Student: An arginine juts from a helix at this site on the ribosome-associated sigma 54 modulation protein of Rhodospirillaceae. The binder is an antibody Fv, numbered sequentially along each chain.

Target: MQNPLQITFHGIDHSEAVENRVREKVAKLEQFFDRITSCRVAIESDHKNSSNLHHKGNSYLVRIDLNVPGSELVVKRESDEHEDVYAALKGAFQAMERQLKEYVARSRGDVKSRANAS

Starting design: VH: QVQLVESGGGVVRPGRSLRLSCAASGFTFSGYDMNWVRQAPGKGLEWVAYIKYDGSEKYYRDSVKGRFTISRDDSKNTLYLQMNSLRTEDTAVYYCARFPINRSPDTLTILPSSVWGLGTTVTVSS VL: DIVMTQSPLSLSVTPGEPASISCRSSQSLVDRGGITLVDWYLQKPGHSPQLLIYLGSNRASGVPDRFSGSGSGTEYTLKISRVEAEDVGVYYCMQDREFPYTFGQGTKLEIK

Folding the sequences together gives this model.
């Protein structure tokens, strides 16, 4: 990956364990597709719950920005209030993996279509 | 060349139906969300309908909901708009368009371009 | 529905002079992830719309650098640093933050 992975935390303390999990997930994406040019991951904790009378845990917003040739892929996933941060990351990276697979298929098909449309 | 070409417009009386087609070439049609946008004579642009790249989600402006159906046939690289119960207010040039994003509730693909057809004219008059 | 309000609705500009078109939305066009979901289009006379600016400030492929977009929240601006004769047409802002997608009324740009 040409640019270093950037990981940011908002409303949650920096955690080496969470950071390592993000690096593992990004490495898996890089195994699938080797032309990722940059990746940014932001993890935000919403300490403010809804007006629900039940006491709720934190919700997490995970944003993943993945730059690839000719496009930018974005996941913005808000977790359920019962998910911990690791479950939130898993869900967000599953969504990014699907989006990356669709991009690869789309990119290969676009090359074919341009060649055939001459 | 990346291209969209609309067809199927015409002159019809109120209450009748038309089916618009949009033929895509030069890109992987099945990989992109698609939209219909219309423009009444002398008026501005008005979004009409959206269909997700896999056909799983469709959205419509309120004034056409229940009367218009957007669909796609990826094997023919063709987008459709079935327009039933046409009204004089539906008179417009209809464009098919690929917008600079693919979206879903949790995801966004950002594209640095859009593609529009030349439009097809629908006239609904008594 | 998000209402998009453009001003001015008509603009007459001497070639080589700057132009500025504003667009105000009835609610924020910045989503929770910080993405600005407004695009700018030009429709030249007799043509279909063409993308100028996507996602607030990014120039579309092939658009000259004299076009720029800026803004945040509910207020957005398209600027042309030096107007050329080929810039004649109607400019539209559009929000793609939520369905239904909505356009501004259009701003007609003419050359003096």
């Amino acid at each position: 990956m040409q640019n270093p992975l950037q990981i940011t935390f908002h409303g949650i303390d920096h955690s080496e364990a969470v950071e390592n999990r993000v690096r593992e997930k990004v490495a898996k994406l890089e195994q699938f597709f080797d032309r990722i040019t940059s990746c940014r991951v932001a993890i935000e904790s919403d300490h403010k719950n809804s007006s629900n009378l039940h006491h709720k845990g934190n919700s997490y917003l995970v944003r993943i920005d993945l730059n690839v040739p000719g496009s930018e892929l974005v996941v913005k996933r808000e977790s359920d209030e019962h998910e911990d941060v690791y479950a939130a990351l898993k869900g967000a990276f599953q969504a990014m993996e699907r989006q990356l697979k669709e991009y690869v298929a789309r990119s290969r098909g676009d090359v074919k279509s341009r060649a055939n449309a001459s | 060349q990346v291209q969209l070409v609309e067809s199927g417009g015409g002159v019809v009386r109120p209450g009748r139906s038309l089916r618009l087609s949009c033929a895509a070439s030069g890109f992987t049609f099945s990989g992109y969300d698609m939209n219909w946008v219309r423009q009444a004579p002398g008026k501005g642009l008005e979004w009409v309908a959206y269909i997700k790249y896999d056909g799983s989600e469709k959205y419509y402006r309120d004034s056409v909901k229940g009367r218009f159906t957007i669909s796609r046939d990826d094997s023919k690289n063709t987008l459709y708009l079935q327009m039933n119960s046409l009204r004089t207010e539906d008179t417009a040039v209809y464009y098919c368009a690929r917008f600079p994003i693919n979206r879903s509730p949790d995801t966004l693909t950002i594209l640095p371009s859009s593609v529009w057809g030349l439009g097809t004219t629908v006239t609904v008059s008594s | 529905d998000i209402v998009m309000t453009q001003s001015p609705l008509s603009l007459s500009v001497t070639p080589g002079e700057p132009a500025s078109i504003s667009c105000r939305s009835s609610q924020s066009l910045v989503d929770r992830g910080g993405i600005t979901l407004v695009d700018w289009y030009l429709q030249k006379p007799g043509h279909s719309p063409q993308l100028l600016i996507y996602l607030g400030s990014n120039r579309a492929s092939g658009v000259p650098d004299r076009f720029s977009g800026s803004g945040s929240g509910t207020e957005y601006t398209l600027k042309i640093s030096r107007v050329e004769a080929e810039d004649v047409g109607v400019y539209y802002c559009m929000q793609d933050r939520e369905f239904p997608y909505t356009f501004g009324q259009g701003t007609k740009l003419e050359i003096k």

How do they meet?

Tutor: Every structure and outcome here is computed, with nothing measured. That arginine, target Arg106, faces heavy CDR1. Heavy CDR3 pairs backbone to backbone with a target strand, while light CDR1 meets target Arg63, Lys76 and Glu78. Each step modifies the best design so far, the template, and is judged against it.

Student: Explain briefly how heavy Tyr53Lys + Thr107Val changes binding.

Tutor: It erodes predicted binding. Heavy Tyr53 hydrogen-bonds to target Glu102, and heavy Thr107 rests against target Val75. The variant cannot be placed reliably, so its contacts are unknown and neither substitution can be singled out.

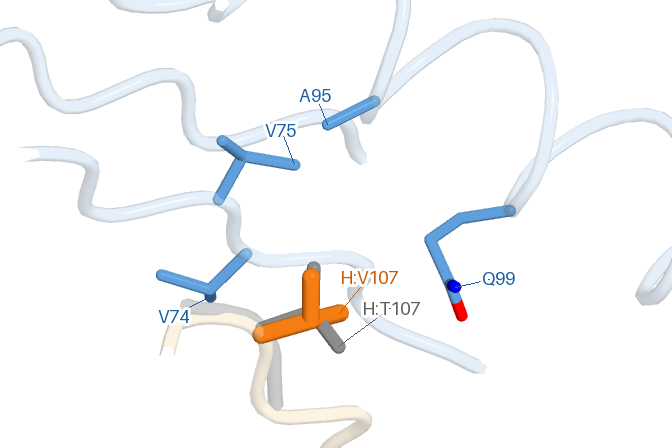
Heavy Thr107Val, old side chain gray and new orange, with target Val74, Val75, Ala95 and Gln99 in blue. Only one of the repeated predictions is pictured each time, with dashes for its possible hydrogen bonds; the discussion ignores those that don't recur across predictions.

Student: Can you tell me whether heavy Ile110Asn + Pro112Tyr improves or worsens binding?

Tutor: Worsens it greatly, by prediction. Heavy Ile110 lies against target Glu72 and pairs with its backbone, while heavy Pro112 grazes target Gly70. The substitutions may disturb that strand pairing, but the variant's position is too uncertain to tell.

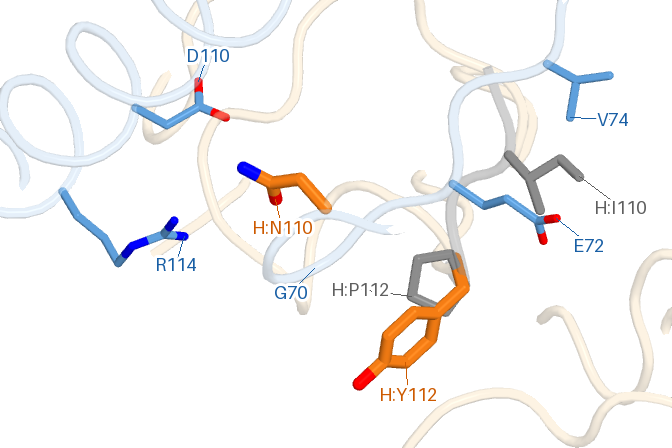
Heavy Ile110Asn + Pro112Tyr, laid onto the template's pose, with target Gly70, Glu72 and Val74.

Student: True or false: heavy Tyr32Phe binds less tightly than the template.

Tutor: True, far less tightly in the model. Heavy Tyr32 sits against target Arg106 and Asp110, hydrogen-bonding to the latter. Phenylalanine lacks only the hydroxyl, which implicates that bond, though no dependable pose confirms it.

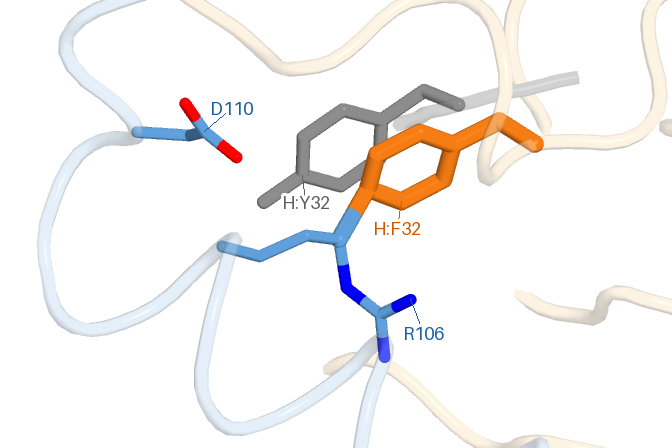
Heavy Tyr32Phe with target Arg106 and Asp110.

Student: Say what heavy Tyr53Lys + light Leu37Tyr does to the interaction.

Tutor: It tightens the predicted interaction greatly, and this becomes the template. Heavy Lys53 replaces a hydrogen bond to target Glu102 with a salt bridge, despite the nearby positive charge of target Arg106. Light Tyr37 hydrogen-bonds to target Lys76, where leucine has no lasting contact. Heavy Thr107 also gains a hydrogen bond to target Gln99. Neither substitution earns the credit alone, especially as Lys53 also appears in the unfavorable first pair.

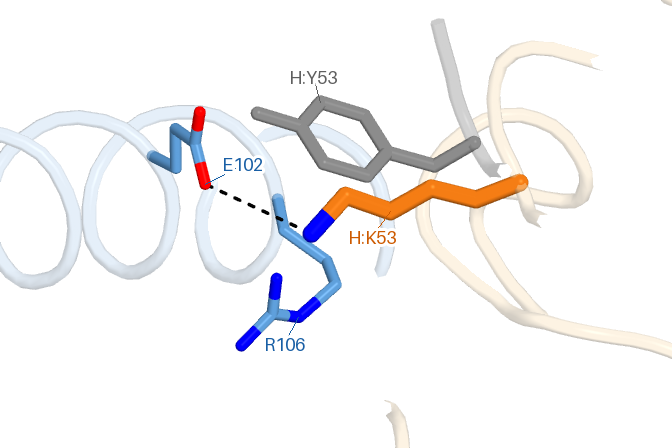
Heavy Tyr53Lys with target Glu102 and Arg106.

Student: Suppose the binder carries light Asn58Lys. Gain, loss, or no real change?

Tutor: A predicted loss. Light Asn58, in CDR2, makes no consistent contact, and lysine only brushes target Glu72 without forming a salt bridge. These contacts don't explain the decline.

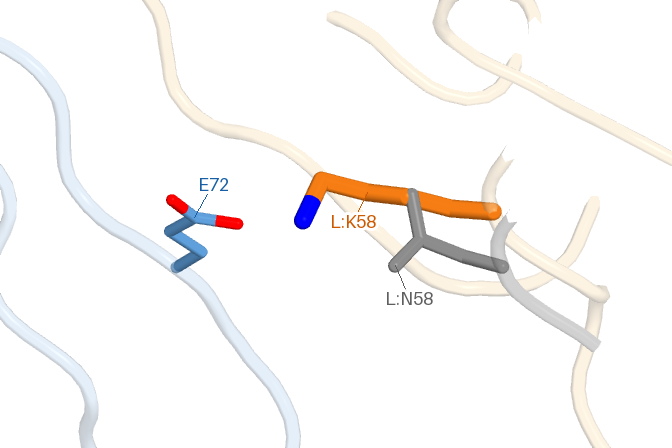
Light Asn58Lys with target Glu72.

Student: How does heavy Tyr32Phe change binding on the present template?

Tutor: It erodes modelled binding. The ring still meets target Arg106 but loses its packing and hydrogen bond with Asp110. Nearby, heavy Thr28 lets go of target Gly109. The hydroxyl probably helps seat heavy CDR1 on the helix.

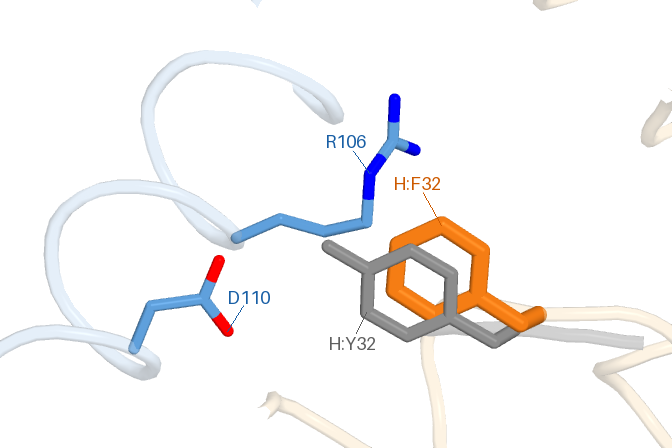
Heavy Tyr32Phe beside target Arg106 and Asp110.

Student: Does light Gly33Phe improve or worsen binding?

Tutor: Improves it, by prediction, so Phe33 joins the template. Glycine offers only a backbone hydrogen bond to target Arg63. Phenylalanine keeps that and nestles against target Leu61, Arg63, Lys76 and Arg77. Lysine and arginine have long hydrocarbon stems, which plausibly make this charged patch a good bed for a ring. Heavy Asp106 also gains a salt bridge to target Arg77.

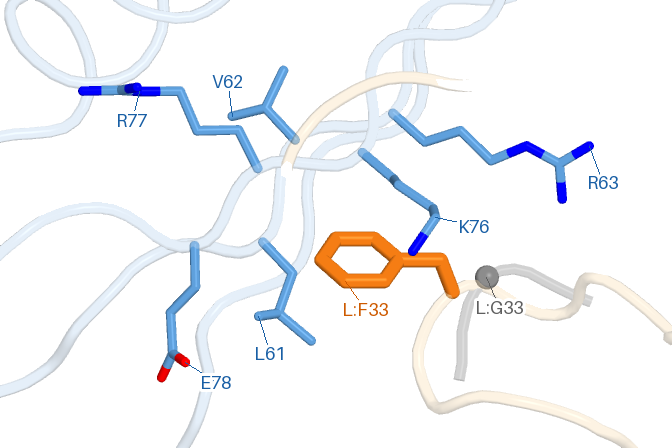
Light Gly33Phe with target Leu61, Arg63, Lys76 and Arg77.

Student: True or false: light Phe33Asp binds less tightly than the template.

Tutor: True, its computed binding is much weaker. Aspartate retains the backbone bond to target Arg63 and touches Lys76, but gives up the packing against Leu61, Arg63 and Arg77. A complementary charge apparently cannot replace the ring's broad surface.

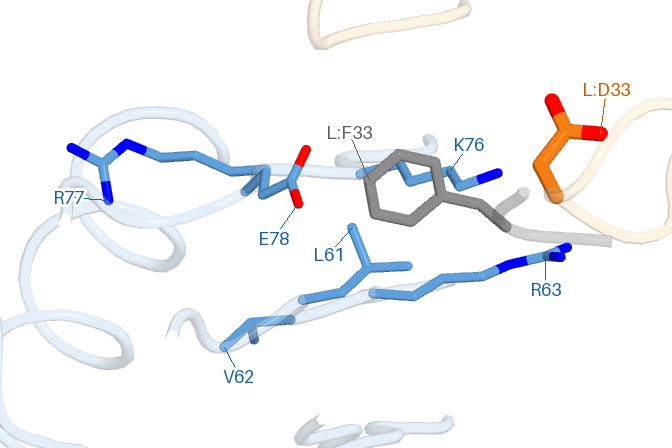
Light Phe33Asp with target Leu61, Arg63, Lys76 and Arg77.

Student: What does heavy Leu111Phe do to the interaction?

Tutor: It tightens the modelled interaction and enters the template. Heavy Leu111, in CDR3, only skims target Gly70 and Ser71, whereas phenylalanine lies against target Arg106. Aromatic rings suit arginine's flat, positive end, which may explain the gain.

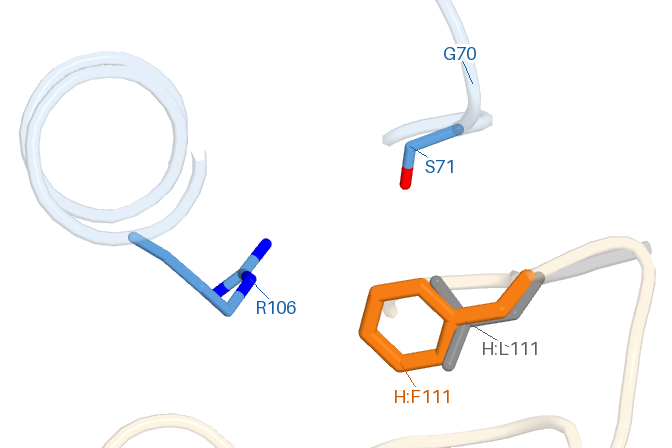
Heavy Leu111Phe with target Gly70, Ser71 and Arg106.

Student: Say we introduce heavy Gly26Leu + light Asp31Arg. Gain, loss, or no real change?

Tutor: A large predicted loss. Heavy Leu26 leans on target Arg114, which glycine only grazes. However, the salt bridge from light Asp31 to target Lys76 disappears, and arginine finds no stable partner. Reversing the charge beside a lysine is a likely cause, though replacing glycine could also strain heavy CDR1.

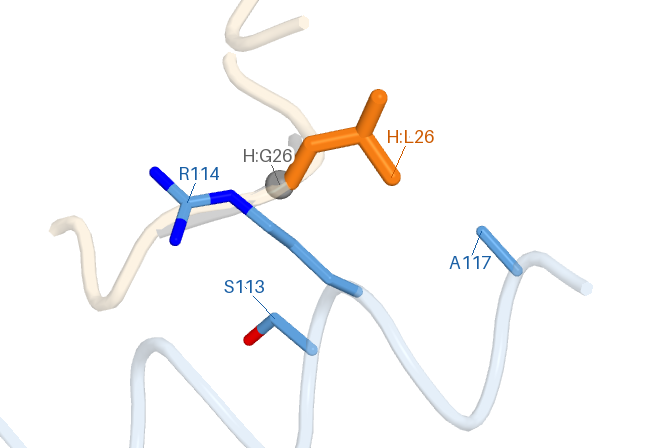
Heavy Gly26Leu with target Ser113, Arg114 and Ala117.

Student: How does heavy Phe111Trp change binding?

Tutor: It leaves predicted binding about as is, so the template keeps Phe111. Either ring rests on target Arg106, and the larger one seems to add little.

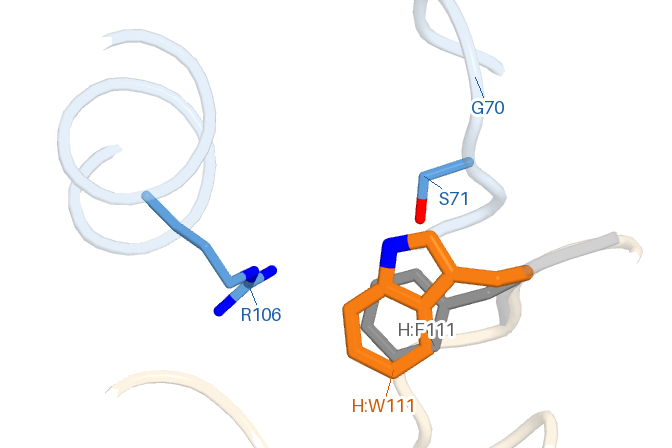
Heavy Phe111Trp with target Gly70, Ser71 and Arg106.

Student: Can you tell me whether light Ile35Val improves or worsens binding?

Tutor: Neither; it looks neutral in the model, and Ile35 stays. Isoleucine presses against target Arg63 and Lys76, which the shorter valine scarcely reaches. Gains elsewhere may compensate: heavy Thr109 meets target Leu73, and light Tyr37 recovers a lapsed hydrogen bond to target Lys76.

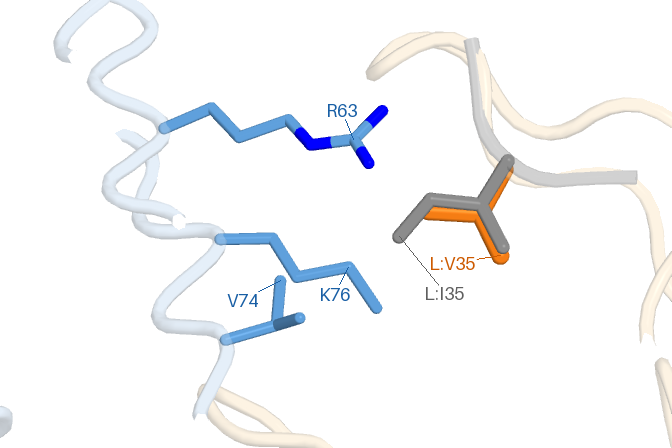
Light Ile35Val with target Arg63, Val74 and Lys76.

Student: True or false: heavy Gly31Ser binds less tightly than the template.

Tutor: False; expected binding is roughly equal, and glycine stays. Serine turns a glancing touch on target Arg106 into closer packing, but that extra contact brings no clear benefit.

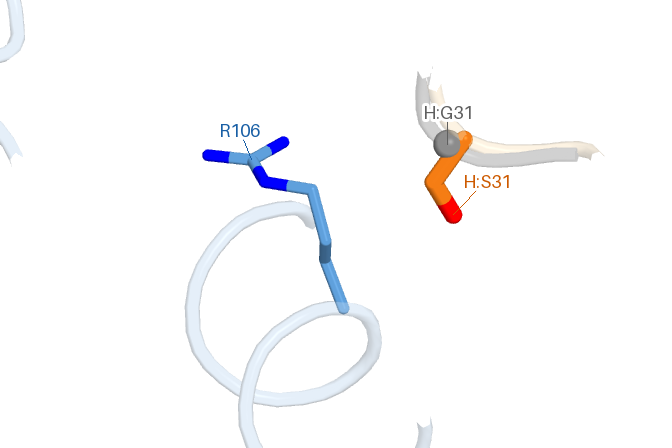
Heavy Gly31Ser with target Arg106.

Student: Say what heavy Pro105Arg + light Phe33Tyr does to the interaction.

Tutor: Nothing notable; the predicted interaction holds, and the template is unchanged. Heavy position 105 hardly reaches target Lys76 with either side chain. Light Tyr33 preserves phenylalanine's contacts and adds a hydrogen bond to the backbone of target Glu78, which may merely replace a bond to water.

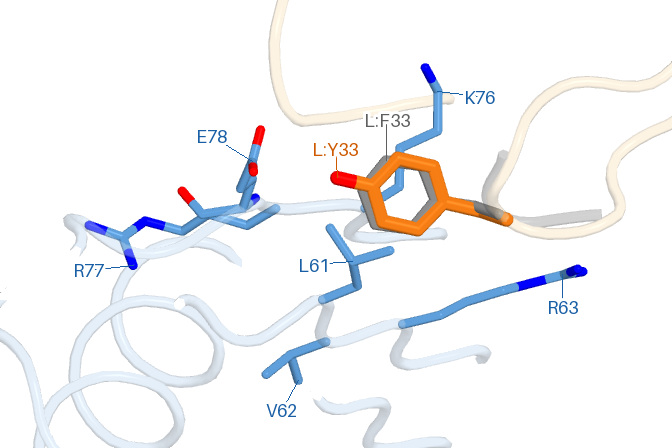
Light Phe33Tyr with target Leu61, Arg63, Lys76, Arg77 and Glu78.

Student: Suppose we introduce heavy Phe27Thr + Asp106Trp. Gain, loss, or no real change?

Tutor: A computed loss. Heavy position 27 trades a backbone hydrogen bond to target Ser113 for a hydrogen bond to Asp110. Heavy Trp106 keeps aspartate's backbone pairing with target Lys76 and its contact with Arg77, but removes a negative charge beside them. Either substitution could be responsible.

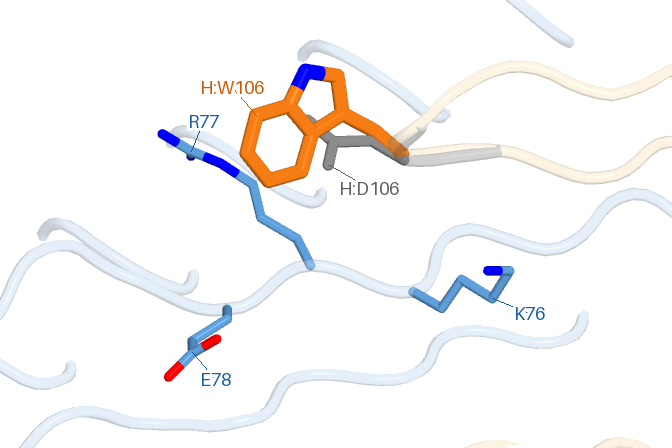
Heavy Asp106Trp with target Lys76, Arg77 and Glu78.

Student: Explain briefly how light Tyr37Phe changes binding.

Tutor: It leaves modelled binding much as it is, so Tyr37 stays. On this template either ring only brushes target Lys76, suggesting that the hydroxyl contributes little here.

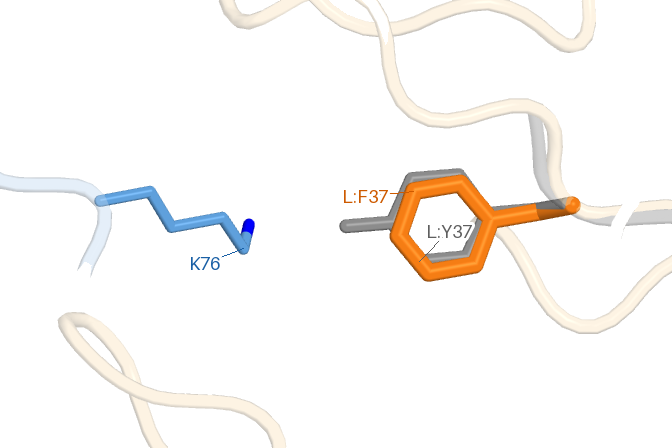
Light Tyr37Phe with target Lys76.

Student: Which design comes out best overall?

Tutor: The one carrying heavy Tyr53Lys + Leu111Phe and light Gly33Phe + Leu37Tyr. It is predicted to bind far better than the start, with a confidently modelled interface.

Its sequence: VH: QVQLVESGGGVVRPGRSLRLSCAASGFTFSGYDMNWVRQAPGKGLEWVAYIKKDGSEKYYRDSVKGRFTISRDDSKNTLYLQMNSLRTEDTAVYYCARFPINRSPDTLTIFPSSVWGLGTTVTVSS VL: DIVMTQSPLSLSVTPGEPASISCRSSQSLVDRFGITYVDWYLQKPGHSPQLLIYLGSNRASGVPDRFSGSGSGTEYTLKISRVEAEDVGVYYCMQDREFPYTFGQGTKLEIK

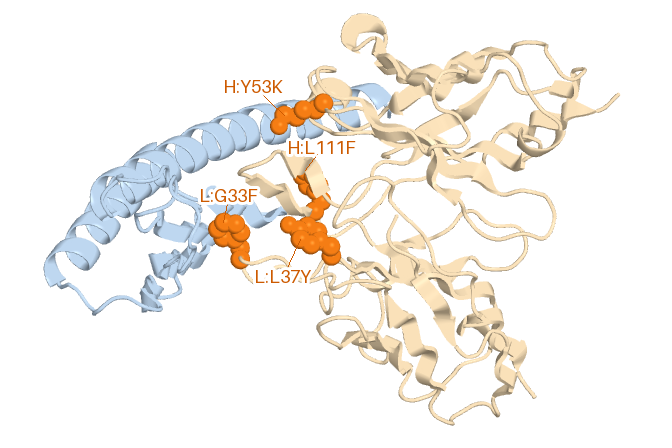
The whole final complex, target pale blue and binder pale orange, with side chains that differ from the start as orange spheres.

Student: So what does this target want from a binder?

Tutor: The predictions favor aromatic rings against its basic side chains, supported by well-placed polar partners. Along the target strand, they favor keeping the backbone pairing of heavy Asp106, Leu108 and Ile110. At the helix, they favor tyrosine at heavy 32 for target Asp110, and phenylalanine or tryptophan at heavy 111 for target Arg106. Lysine at heavy 53 complements target Glu102, though its gain appears only alongside light Tyr37.

On the light chain, they favor a ring at 33 over target Leu61, Arg63, Lys76 and Arg77, and probably an acid at 31 facing target Lys76. Light 35 tolerates valine, and light 37 phenylalanine. They argue against removing the hydroxyl of heavy Tyr32, shrinking light 33 to glycine or aspartate, and placing lysine at light 58. On the evidence of paired substitutions only, they also discourage reversing the charge of light Asp31 or disturbing heavy Ile110 and Pro112.